# Reshaping an antibody against a MarR-family regulator

A lysine projects from a helix of the target, a bacterial MarR-family transcriptional regulator, offering an antibody both a positive charge to pair with and a hydrocarbon stem to lean on. The binder is an antibody Fv, made of heavy-chain and light-chain variable domains. Nothing here has been assayed: all structures and effects on binding are model predictions.

Target sequence: MSIMKTKTSHSSRGPLLDKQLCFALHSTSLAMSKVYRKLLGPLGLTYSQYLVMMVLWEQDGLILSDIGRRLFLDSATLTPLLKRMEGAGLLLRQRDPSDERQVIVSLTPRGRALQEQAQSVPQGIARAAACSSEEVELLKAHLERLREALAVAEAN

Starting Fv: VH: QVQLLQGGAGLLKPSETLSLTCAVYGGSLSDYDWSWIRQPPGKGLEWIGEISSSGITDYNPSLESRISISVDTSKNQVFLRVRFVTAADTAVYFCSGTNIKDEKFYVLDIWGQGTMVTVSS VL: DIVMTQSPLSLPVTPGEPASISCRSSQSLLDLDGDLLLVWYLQKPGQAPHLLIYLASNRASGVPGRFSGSGSGTDFTLKISRVEVEDVGVYYCMQNLHAPLTFGQGTKLEIK

Co-folded model of the target and the binder:
Amino acid sequence: MSIMKTKTSHSSRGPLLDKQLCFALHSTSLAMSKVYRKLLGPLGLTYSQYLVMMVLWEQDGLILSDIGRRLFLDSATLTPLLKRMEGAGLLLRQRDPSDERQVIVSLTPRGRALQEQAQSVPQGIARAAACSSEEVELLKAHLERLREALAVAEAN
Amino acid sequence: QVQLLQGGAGLLKPSETLSLTCAVYGGSLSDYDWSWIRQPPGKGLEWIGEISSSGITDYNPSLESRISISVDTSKNQVFLRVRFVTAADTAVYFCSGTNIKDEKFYVLDIWGQGTMVTVSS
Amino acid sequence: DIVMTQSPLSLPVTPGEPASISCRSSQSLLDLDGDLLLVWYLQKPGQAPHLLIYLASNRASGVPGRFSGSGSGTDFTLKISRVEVEDVGVYYCMQNLHAPLTFGQGTKLEIK
Repeated sequence: MSIMKTKTSHSSRGPLLDKQLCFALHSTSLAMSKVYRKLLGPLGLTYSQYLVMMVLWEQDGLILSDIGRRLFLDSATLTPLLKRMEGAGLLLRQRDPSDERQVIVSLTPRGRALQEQAQSVPQGIARAAACSSEEVELLKAHLERLREALAVAEAN
Repeated sequence: QVQLLQGGAGLLKPSETLSLTCAVYGGSLSDYDWSWIRQPPGKGLEWIGEISSSGITDYNPSLESRISISVDTSKNQVFLRVRFVTAADTAVYFCSGTNIKDEKFYVLDIWGQGTMVTVSS
Repeated sequence: DIVMTQSPLSLPVTPGEPASISCRSSQSLLDLDGDLLLVWYLQKPGQAPHLLIYLASNRASGVPGRFSGSGSGTDFTLKISRVEVEDVGVYYCMQNLHAPLTFGQGTKLEIK
């Protein structure tokens, strides 16, 4: 007597979407992007551009690879983003005179001036998240530990 | 309206240096990134490289050791050099501009008429 | 390098009928901000290529409404709702996500 293969009819069979950490991260990222689009629209910035701007507002005149390390992006991904920002008049890219293999990225006066307008963005995202500063700190620390663990796993 | 007129050409022998020009009319070099693209006879398109409005070059790795792209702002011209040519470099060569202030950034939007280059065997 | 693969390579059509050209990339063309960095060009006989579609679906200025682009991730389609005689030429997809910029092999559209 052969055993007939049948479809399982219950959601208890894995993998289940709502139990997946990867989906929680993915869907949270999508939700955050929508909030940032509203906050950044008046500044004329995309979210990825905003990340680059924050790095340069902290420290201007960085080499491209250092910006990439801060943002967890390789140069192939970062280069087209920086070219768009250069075209928009936010930054300049120049060869490093001491090492022509490297590209130095610096703010224009317009890019520098946007920092003042951007002061409201962190407050806007904090209100949308509706979390206490303590909750935010704990969540951030857990996400950073997860990112570190995943980076170690990839290297192996 | 920006227009591109290509110069240089011809028949080259192996190991010679290919030199091409692209004269820009009705626009400023600084408003564009400039690219070179080639098309071997009966074949598809191959991107050679670019020079940004700020002078940063980016070359196709397959050609990188042999090419240079440069501009002369006083003449409003873009240049391509390909050293040590072989029969494999026989192609129509196009220059193209990308308007860096346009929402369609990185698009090869304006094109020269093309220059046929033949490398004898 | 991102490899771009077009099909069909030859496309004979009767004027007035629809045409569809497929382009597939070896990796996703989605950028960090959710844009699909896929471009379509038409090269008419004896001419340089000219821009048809950018960002996978946006028609360039002056391009007739019978042209439309669509796609997701790695699969892209150019459609011509009603082919006209002036549409003859070679159609190329191109990715502009990462250097080197790479083109599909081309699809030659011809009138039957």

Numbering is sequential along each chain, not an antibody scheme. The lysine is target Lys83, which forms a salt bridge with heavy-chain Glu50. To one side, the heavy chain meets the target strand at Arg93 to Arg95; to the other, the light chain reaches target Thr46 and Ser48. Each round alters the parent sequence, the best design so far.

## Round 1: heavy-chain D33N and S52M

Heavy-chain Asp33 and Ser52 only graze target Lys83 and Arg93, respectively. When D33N and S52M enter the parent sequence, predicted binding is greatly weakened. No reliable pose emerges, so lost charge and added bulk are only possible explanations.

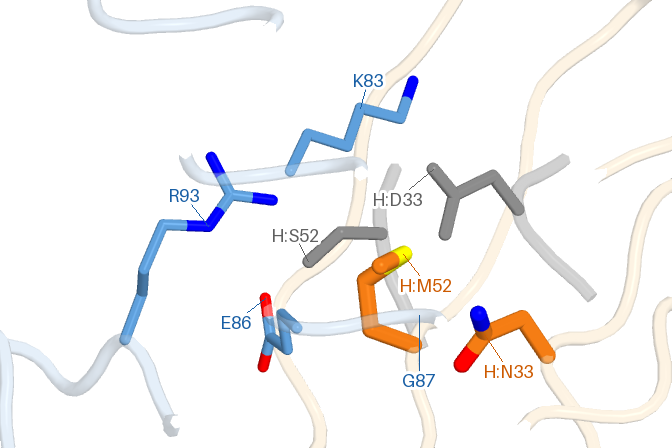
Heavy-chain D33N and S52M near target Lys83 and Arg93, with old side chains gray, new ones orange and target residues blue. The close-ups each come from a single predicted structure, whose polar contacts are dashed; the description keeps to bonds found in a majority of the models.

## Round 2: heavy-chain S52R and Y106M

Heavy-chain Ser52 brushes target Arg93, while heavy-chain Tyr106 lies against target Pro80 and Lys83 and hydrogen-bonds to the Pro80 backbone. The variant's affinity is estimated to be far below the parent's. Its placement is uncertain, but methionine cannot replace the tyrosine hydroxyl, and arginine may repel target Arg93.

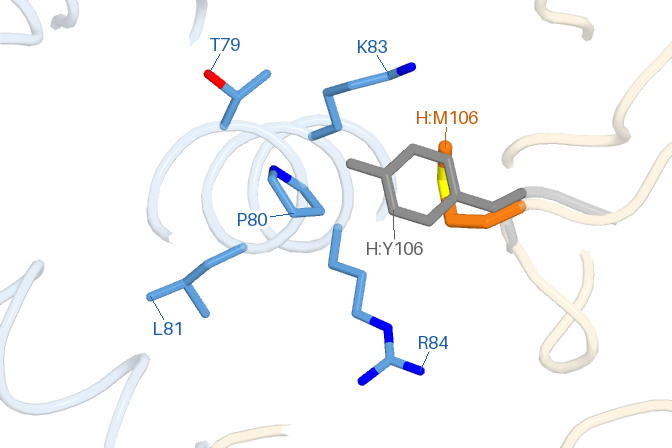
Heavy-chain Y106M overlaid on the parent's pose, near target Pro80 and Lys83.

## Round 3: heavy-chain S52D and light-chain D33S

Heavy-chain Ser52 makes little contact, whereas light-chain Asp33 hydrogen-bonds to target Thr46 and Ser48. For this variant, predicted binding deteriorates sharply. The model settles on no clear complex; serine may be too short to sustain the light-chain hydrogen bonds.

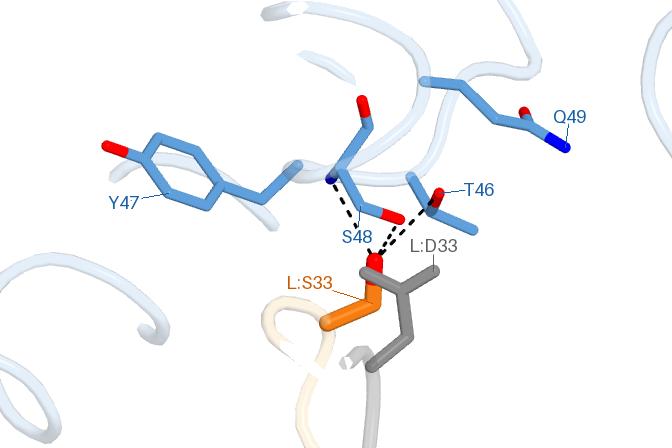
Light-chain D33S beside target Thr46, Tyr47 and Ser48.

## Round 4: light-chain L32F and D33L

Light-chain Leu32 nestles among target Ser48, Leu73 and Thr77, next to the hydrogen-bonding light-chain Asp33. After L32F and D33L, the binder is expected to show a large loss in affinity. The new contacts cannot be trusted, though a leucine side chain forms no hydrogen bonds and phenylalanine may crowd the site.

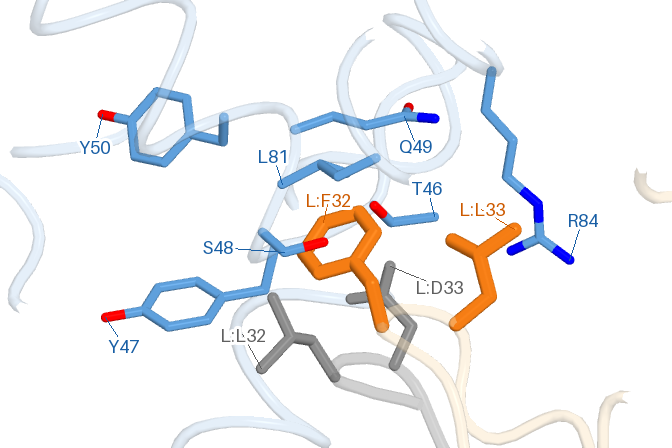
Light-chain L32F and D33L superimposed on the parent's pose, near target Thr46, Ser48 and Leu81.

## Round 5: heavy-chain S52R and F105Y

Heavy-chain Phe105 rests against target Arg84, and heavy-chain Ser52 skims target Arg93. If tested, this pair is predicted to come out far behind the parent sequence. No dependable pose explains why. Every Ser52 replacement so far fares badly, but always alongside another substitution.

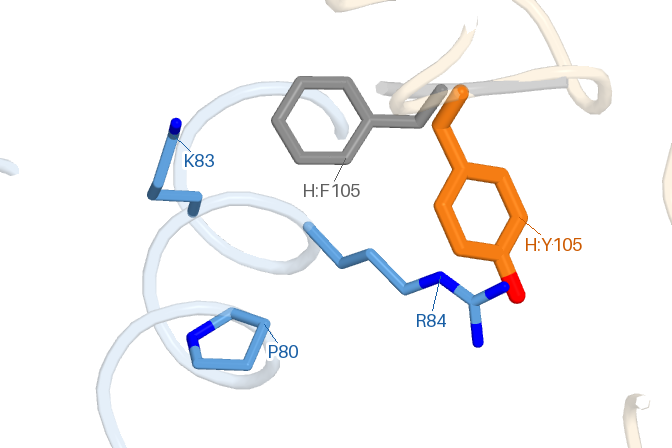
Heavy-chain F105Y placed on the parent's pose, near target Pro80, Lys83 and Arg84.

## Round 6: heavy-chain I56L and I100G

Heavy-chain Ile56 covers target Arg93, Gln94, Arg95 and Val103, and heavy-chain Ile100 sits on target Gly87. When both substitutions are introduced, modelled binding is weakened. The leucine loses Gln94 and the glycine hardly reaches Gly87, so thinner packing at either spot could be responsible.

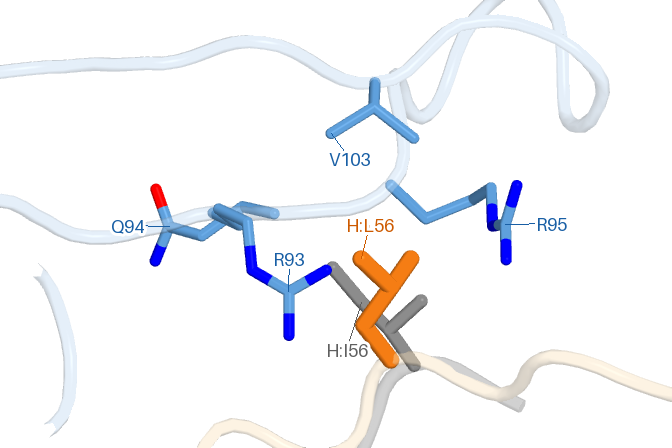
Heavy-chain I56L against target Arg93, Gln94, Arg95 and Val103.

## Round 7: heavy-chain E50A and Y106N

Both original residues engage target Lys83, heavy-chain Glu50 through its charge and Tyr106 through its ring. The variant's affinity is estimated to be much lower than the parent's. Alanine makes no lasting contact, and asparagine only grazes the lysine while giving up target Pro80. Losing charge pairing and packing together probably accounts for the drop.

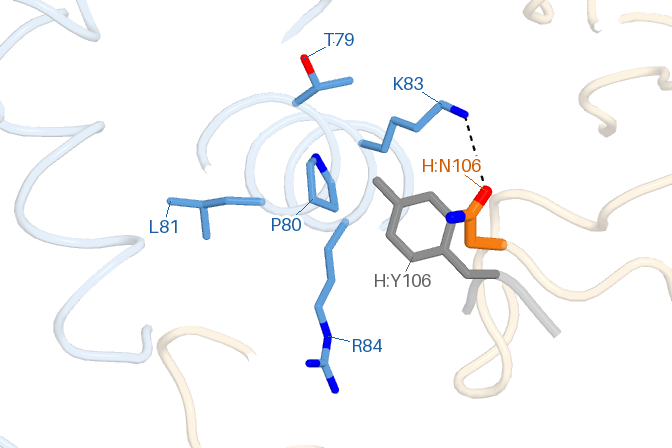
Heavy-chain Y106N near target Pro80, Lys83 and Arg84.

## Round 8: heavy-chain S53F and Y106R

Heavy-chain Ser53 has no consistent target contact, while heavy-chain Tyr106 holds target Pro80 and Lys83. For this variant, predicted binding improves, and both substitutions pass into the parent sequence.

Heavy-chain Phe53 now covers target Glu86 and Gly87, where glycine's lack of a side chain plausibly leaves room for a ring. Heavy-chain Arg106 lies along target Lys83 despite their like charges. Heavy-chain Thr57 gains a hydrogen bond to target Arg95, while heavy-chain Ser54 loses its bond to the target Arg93 backbone. The added packing may outweigh the costs, but neither substitution is seen alone.

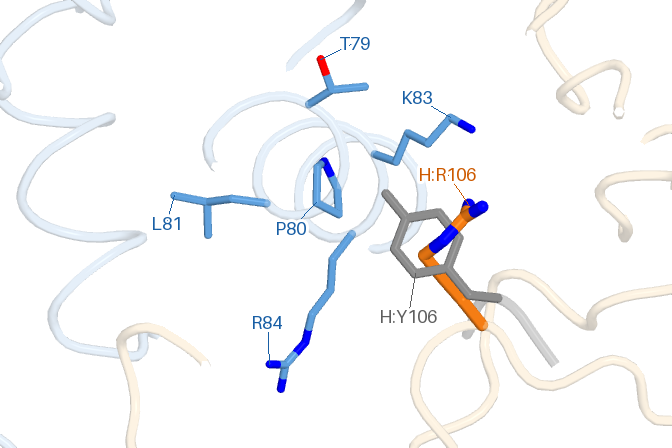
Heavy-chain Y106R near target Pro80, Lys83 and Arg84.

## Round 9: heavy-chain F105Y, light-chain L32I and L97R

Heavy-chain Phe105 meets target Arg84, light-chain Leu32 contacts target Ser48, Leu73 and Thr77, and light-chain Leu97 brushes target Pro80. After these substitutions, the binder is expected to lose affinity relative to the new parent.

Tyrosine and isoleucine keep the same partners, and arginine makes only glancing contacts. Light-chain Asp35 gains a salt bridge to target Arg84, while heavy-chain Thr57 loses its hydrogen bond. This mixed picture does not clearly explain the loss.

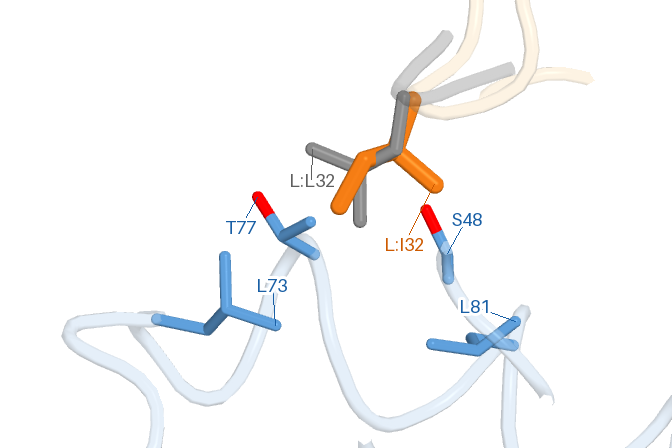
Light-chain L32I among target Ser48, Leu73 and Thr77.

## Round 10: heavy-chain I56V and R106Y

Heavy-chain Ile56 spans target Arg93 to Arg95, and heavy-chain Arg106 flanks target Lys83. If tested, the variant is expected to trail the parent sequence. Valine reaches only Arg93, and the restored tyrosine touches Lys83 without regaining its bond to target Pro80. Removing the like charge apparently does not compensate for reduced strand coverage.

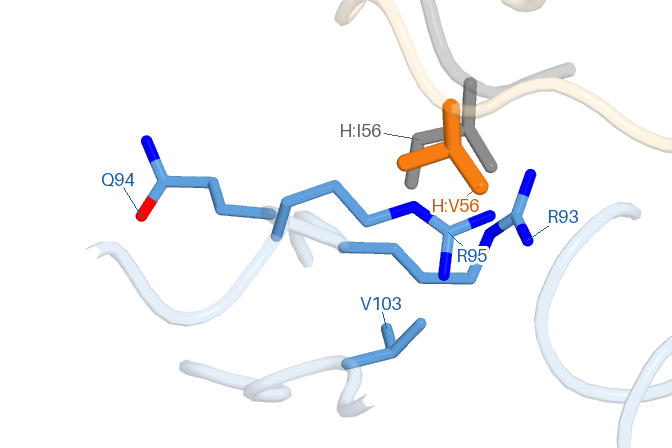
Heavy-chain I56V beside target Arg93, Gln94 and Arg95.

## Round 11: heavy-chain F53S, I56S and F105Y

Heavy-chain Phe53 covers target Glu86 and Gly87, heavy-chain Ile56 the strand, and heavy-chain Phe105 target Arg84. When all three are replaced, computed binding is severely weakened. No convincing pose results; small polar serines probably cannot supply the lost hydrophobic surface.

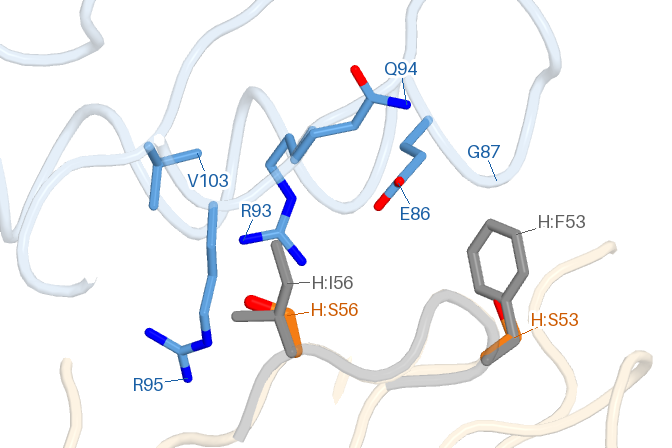
Heavy-chain F53S and I56S overlaid on the parent's pose, near target Glu86, Gly87 and Arg93 to Arg95.

## Round 12: heavy-chain F53H and light-chain L32M

Heavy-chain Phe53 lies over target Glu86 and Gly87, and light-chain Leu32 against target Ser48, Leu73 and Thr77. The variant's affinity is estimated to be lower than the parent's. Methionine keeps leucine's partners, whereas histidine loses Gly87, which suggests, without proving, that the smaller, more polar ring is the liability.

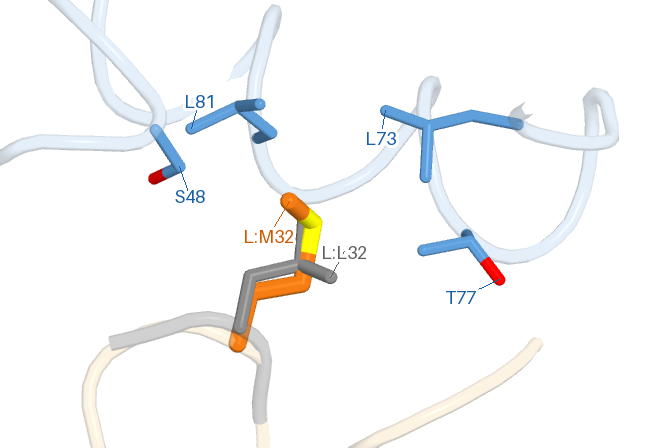
Light-chain L32M among target Ser48, Leu73 and Thr77.

## Round 13: light-chain L32M, H98Q and A99L

Light-chain Leu32 still contacts target Ser48, Leu73 and Thr77, light-chain His98 touches target Ala76, and light-chain Ala99 has no stable partner. For this variant, modelled binding improves, and all three substitutions are carried forward.

The flexible methionine trades target Thr77 for Leu51. Glutamine keeps Ala76 and hydrogen-bonds to Thr77. The new leucine rests on target Thr79 and Pro80, and its backbone hydrogen-bonds to that of Ala76. Elsewhere, heavy-chain Asp58 forms a salt bridge with target Lys83, heavy-chain Arg106 reaches target Arg84, and light-chain Asp33 bonds to the target Tyr47 backbone. Fuller coverage of the helix probably helps, though the credit belongs to the set.

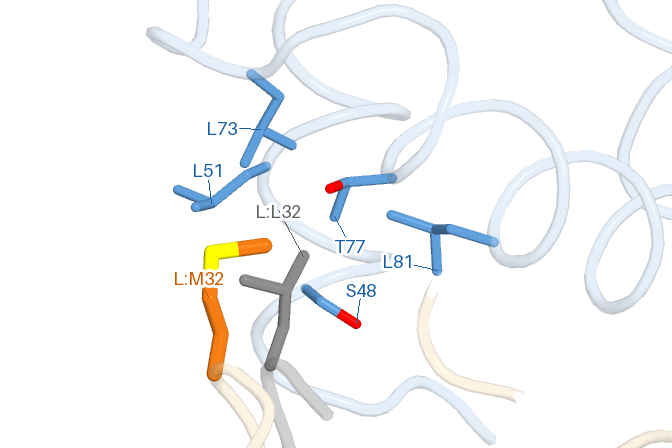
Light-chain L32M among target Ser48, Leu51, Leu73 and Thr77.

## Round 14: heavy-chain D33W and T57D, light-chain M32F

Heavy-chain Asp33 grazes target Lys83, heavy-chain Thr57 bonds through its backbone to target Arg95, and light-chain Met32 touches target Ser48, Leu51 and Leu73. After these substitutions, the binder is predicted to show a steep loss in affinity.

Tryptophan leans on Lys83 and the new aspartate adds a salt bridge to Arg95, but phenylalanine retains only Leu73. Heavy-chain Arg106 loses its packing with target Lys83 and Arg84, as does light-chain Gln98 with target Thr77. The bulky rings may disturb the surrounding fit.

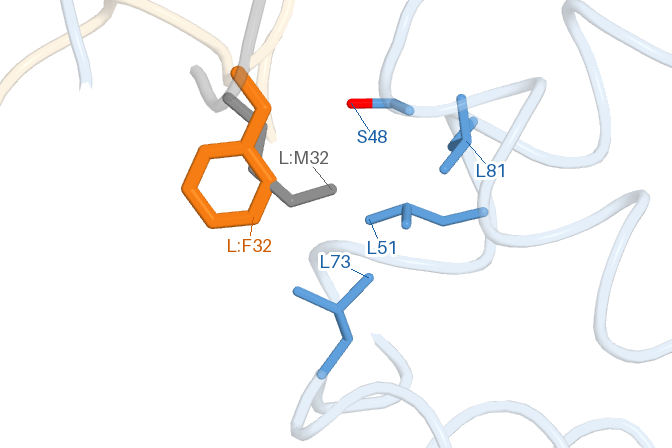
Light-chain M32F near target Ser48, Leu51 and Leu73.

## Round 15: heavy-chain E50G and I56T

Heavy-chain Glu50 pairs with target Lys83, and heavy-chain Ile56 now rests on target Arg93 and Gln94. If tested, this variant is predicted to fall far behind the parent sequence. Its pose is unresolved, but as in round 7, removing the glutamate's charge is a plausible cause, perhaps compounded by poorer strand packing.

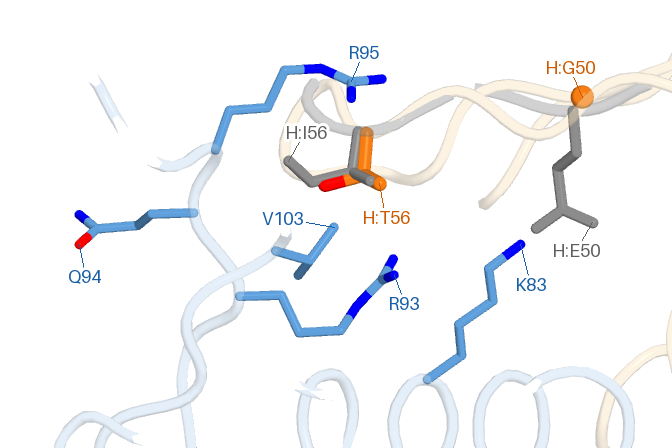
Heavy-chain E50G and I56T mapped onto the parent's pose, near target Lys83, Arg93 and Gln94.

## Round 16: heavy-chain F53W and R106F, light-chain L99Y

Heavy-chain Phe53 covers target Glu86 and Gly87, heavy-chain Arg106 runs along target Pro80, Lys83 and Arg84, and light-chain Leu99 meets target Thr79 and Pro80. When these substitutions are introduced, predicted binding is greatly weakened.

Tryptophan exchanges target Gly87 for Leu92, phenylalanine misses Pro80, and tyrosine extends to Lys83. That lysine gains heavy-chain Asp33 as a salt-bridge partner but loses heavy-chain Asp58. Crowding is possible, although these contacts hardly explain so large a loss.

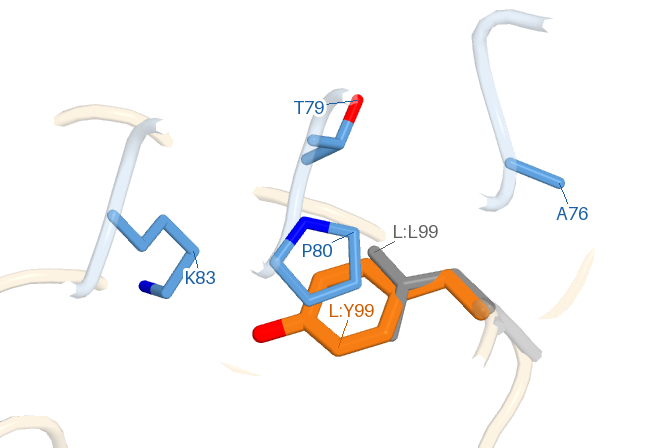
Light-chain L99Y near target Ala76, Thr79, Pro80 and Lys83.

## The resulting design

The best design comes from round 13 and carries heavy-chain S53F and Y106R with light-chain L32M, H98Q and A99L. It is predicted to bind far better than the starting Fv, and its interface is modelled with confidence.

Final Fv: VH: QVQLLQGGAGLLKPSETLSLTCAVYGGSLSDYDWSWIRQPPGKGLEWIGEISFSGITDYNPSLESRISISVDTSKNQVFLRVRFVTAADTAVYFCSGTNIKDEKFRVLDIWGQGTMVTVSS VL: DIVMTQSPLSLPVTPGEPASISCRSSQSLLDMDGDLLLVWYLQKPGQAPHLLIYLASNRASGVPGRFSGSGSGTDFTLKISRVEVEDVGVYYCMQNLQLPLTFGQGTKLEIK

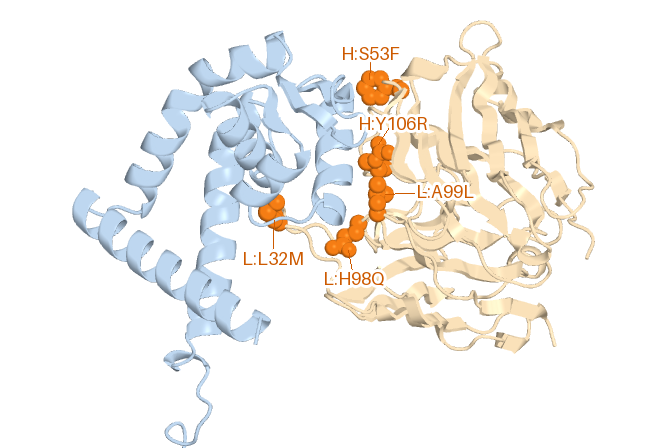
The final complex, with the target pale blue, the binder pale orange and side chains that differ from the start as orange spheres.

## What this target wants from a binder

At the center, the predictions favor acidic partners for target Lys83, supplied by heavy-chain Glu50 and Asp58. Heavy-chain Arg106 lays a long side chain beside that lysine, perhaps tolerated because of those acids, and heavy-chain Phe105 sets a ring against target Arg84.

Toward the strand, they favor hydrophobic cover: heavy-chain Phe53 and Ile100 over target Gly87, and heavy-chain Ile56 on target Arg93 and Gln94. Hydrogen bonds from heavy-chain Ser54 and Thr57 to target Glu86 and Arg95 border this patch.

On the light chain, they favor Asp33 bonding to target Thr46 through Ser48, a flexible nonpolar Met32 reaching target Leu51 and Leu73, a polar Gln98 at target Thr77, and an aliphatic Leu99 over target Thr79 and Pro80.

The predictions disfavor variants that remove the acid at heavy-chain 50 or light-chain 33, replace heavy-chain Ser52, Ile56 or Phe105, move away from phenylalanine at heavy-chain 53, or put phenylalanine at light-chain 32. Because every round combines substitutions, each preference for a single position remains an inference.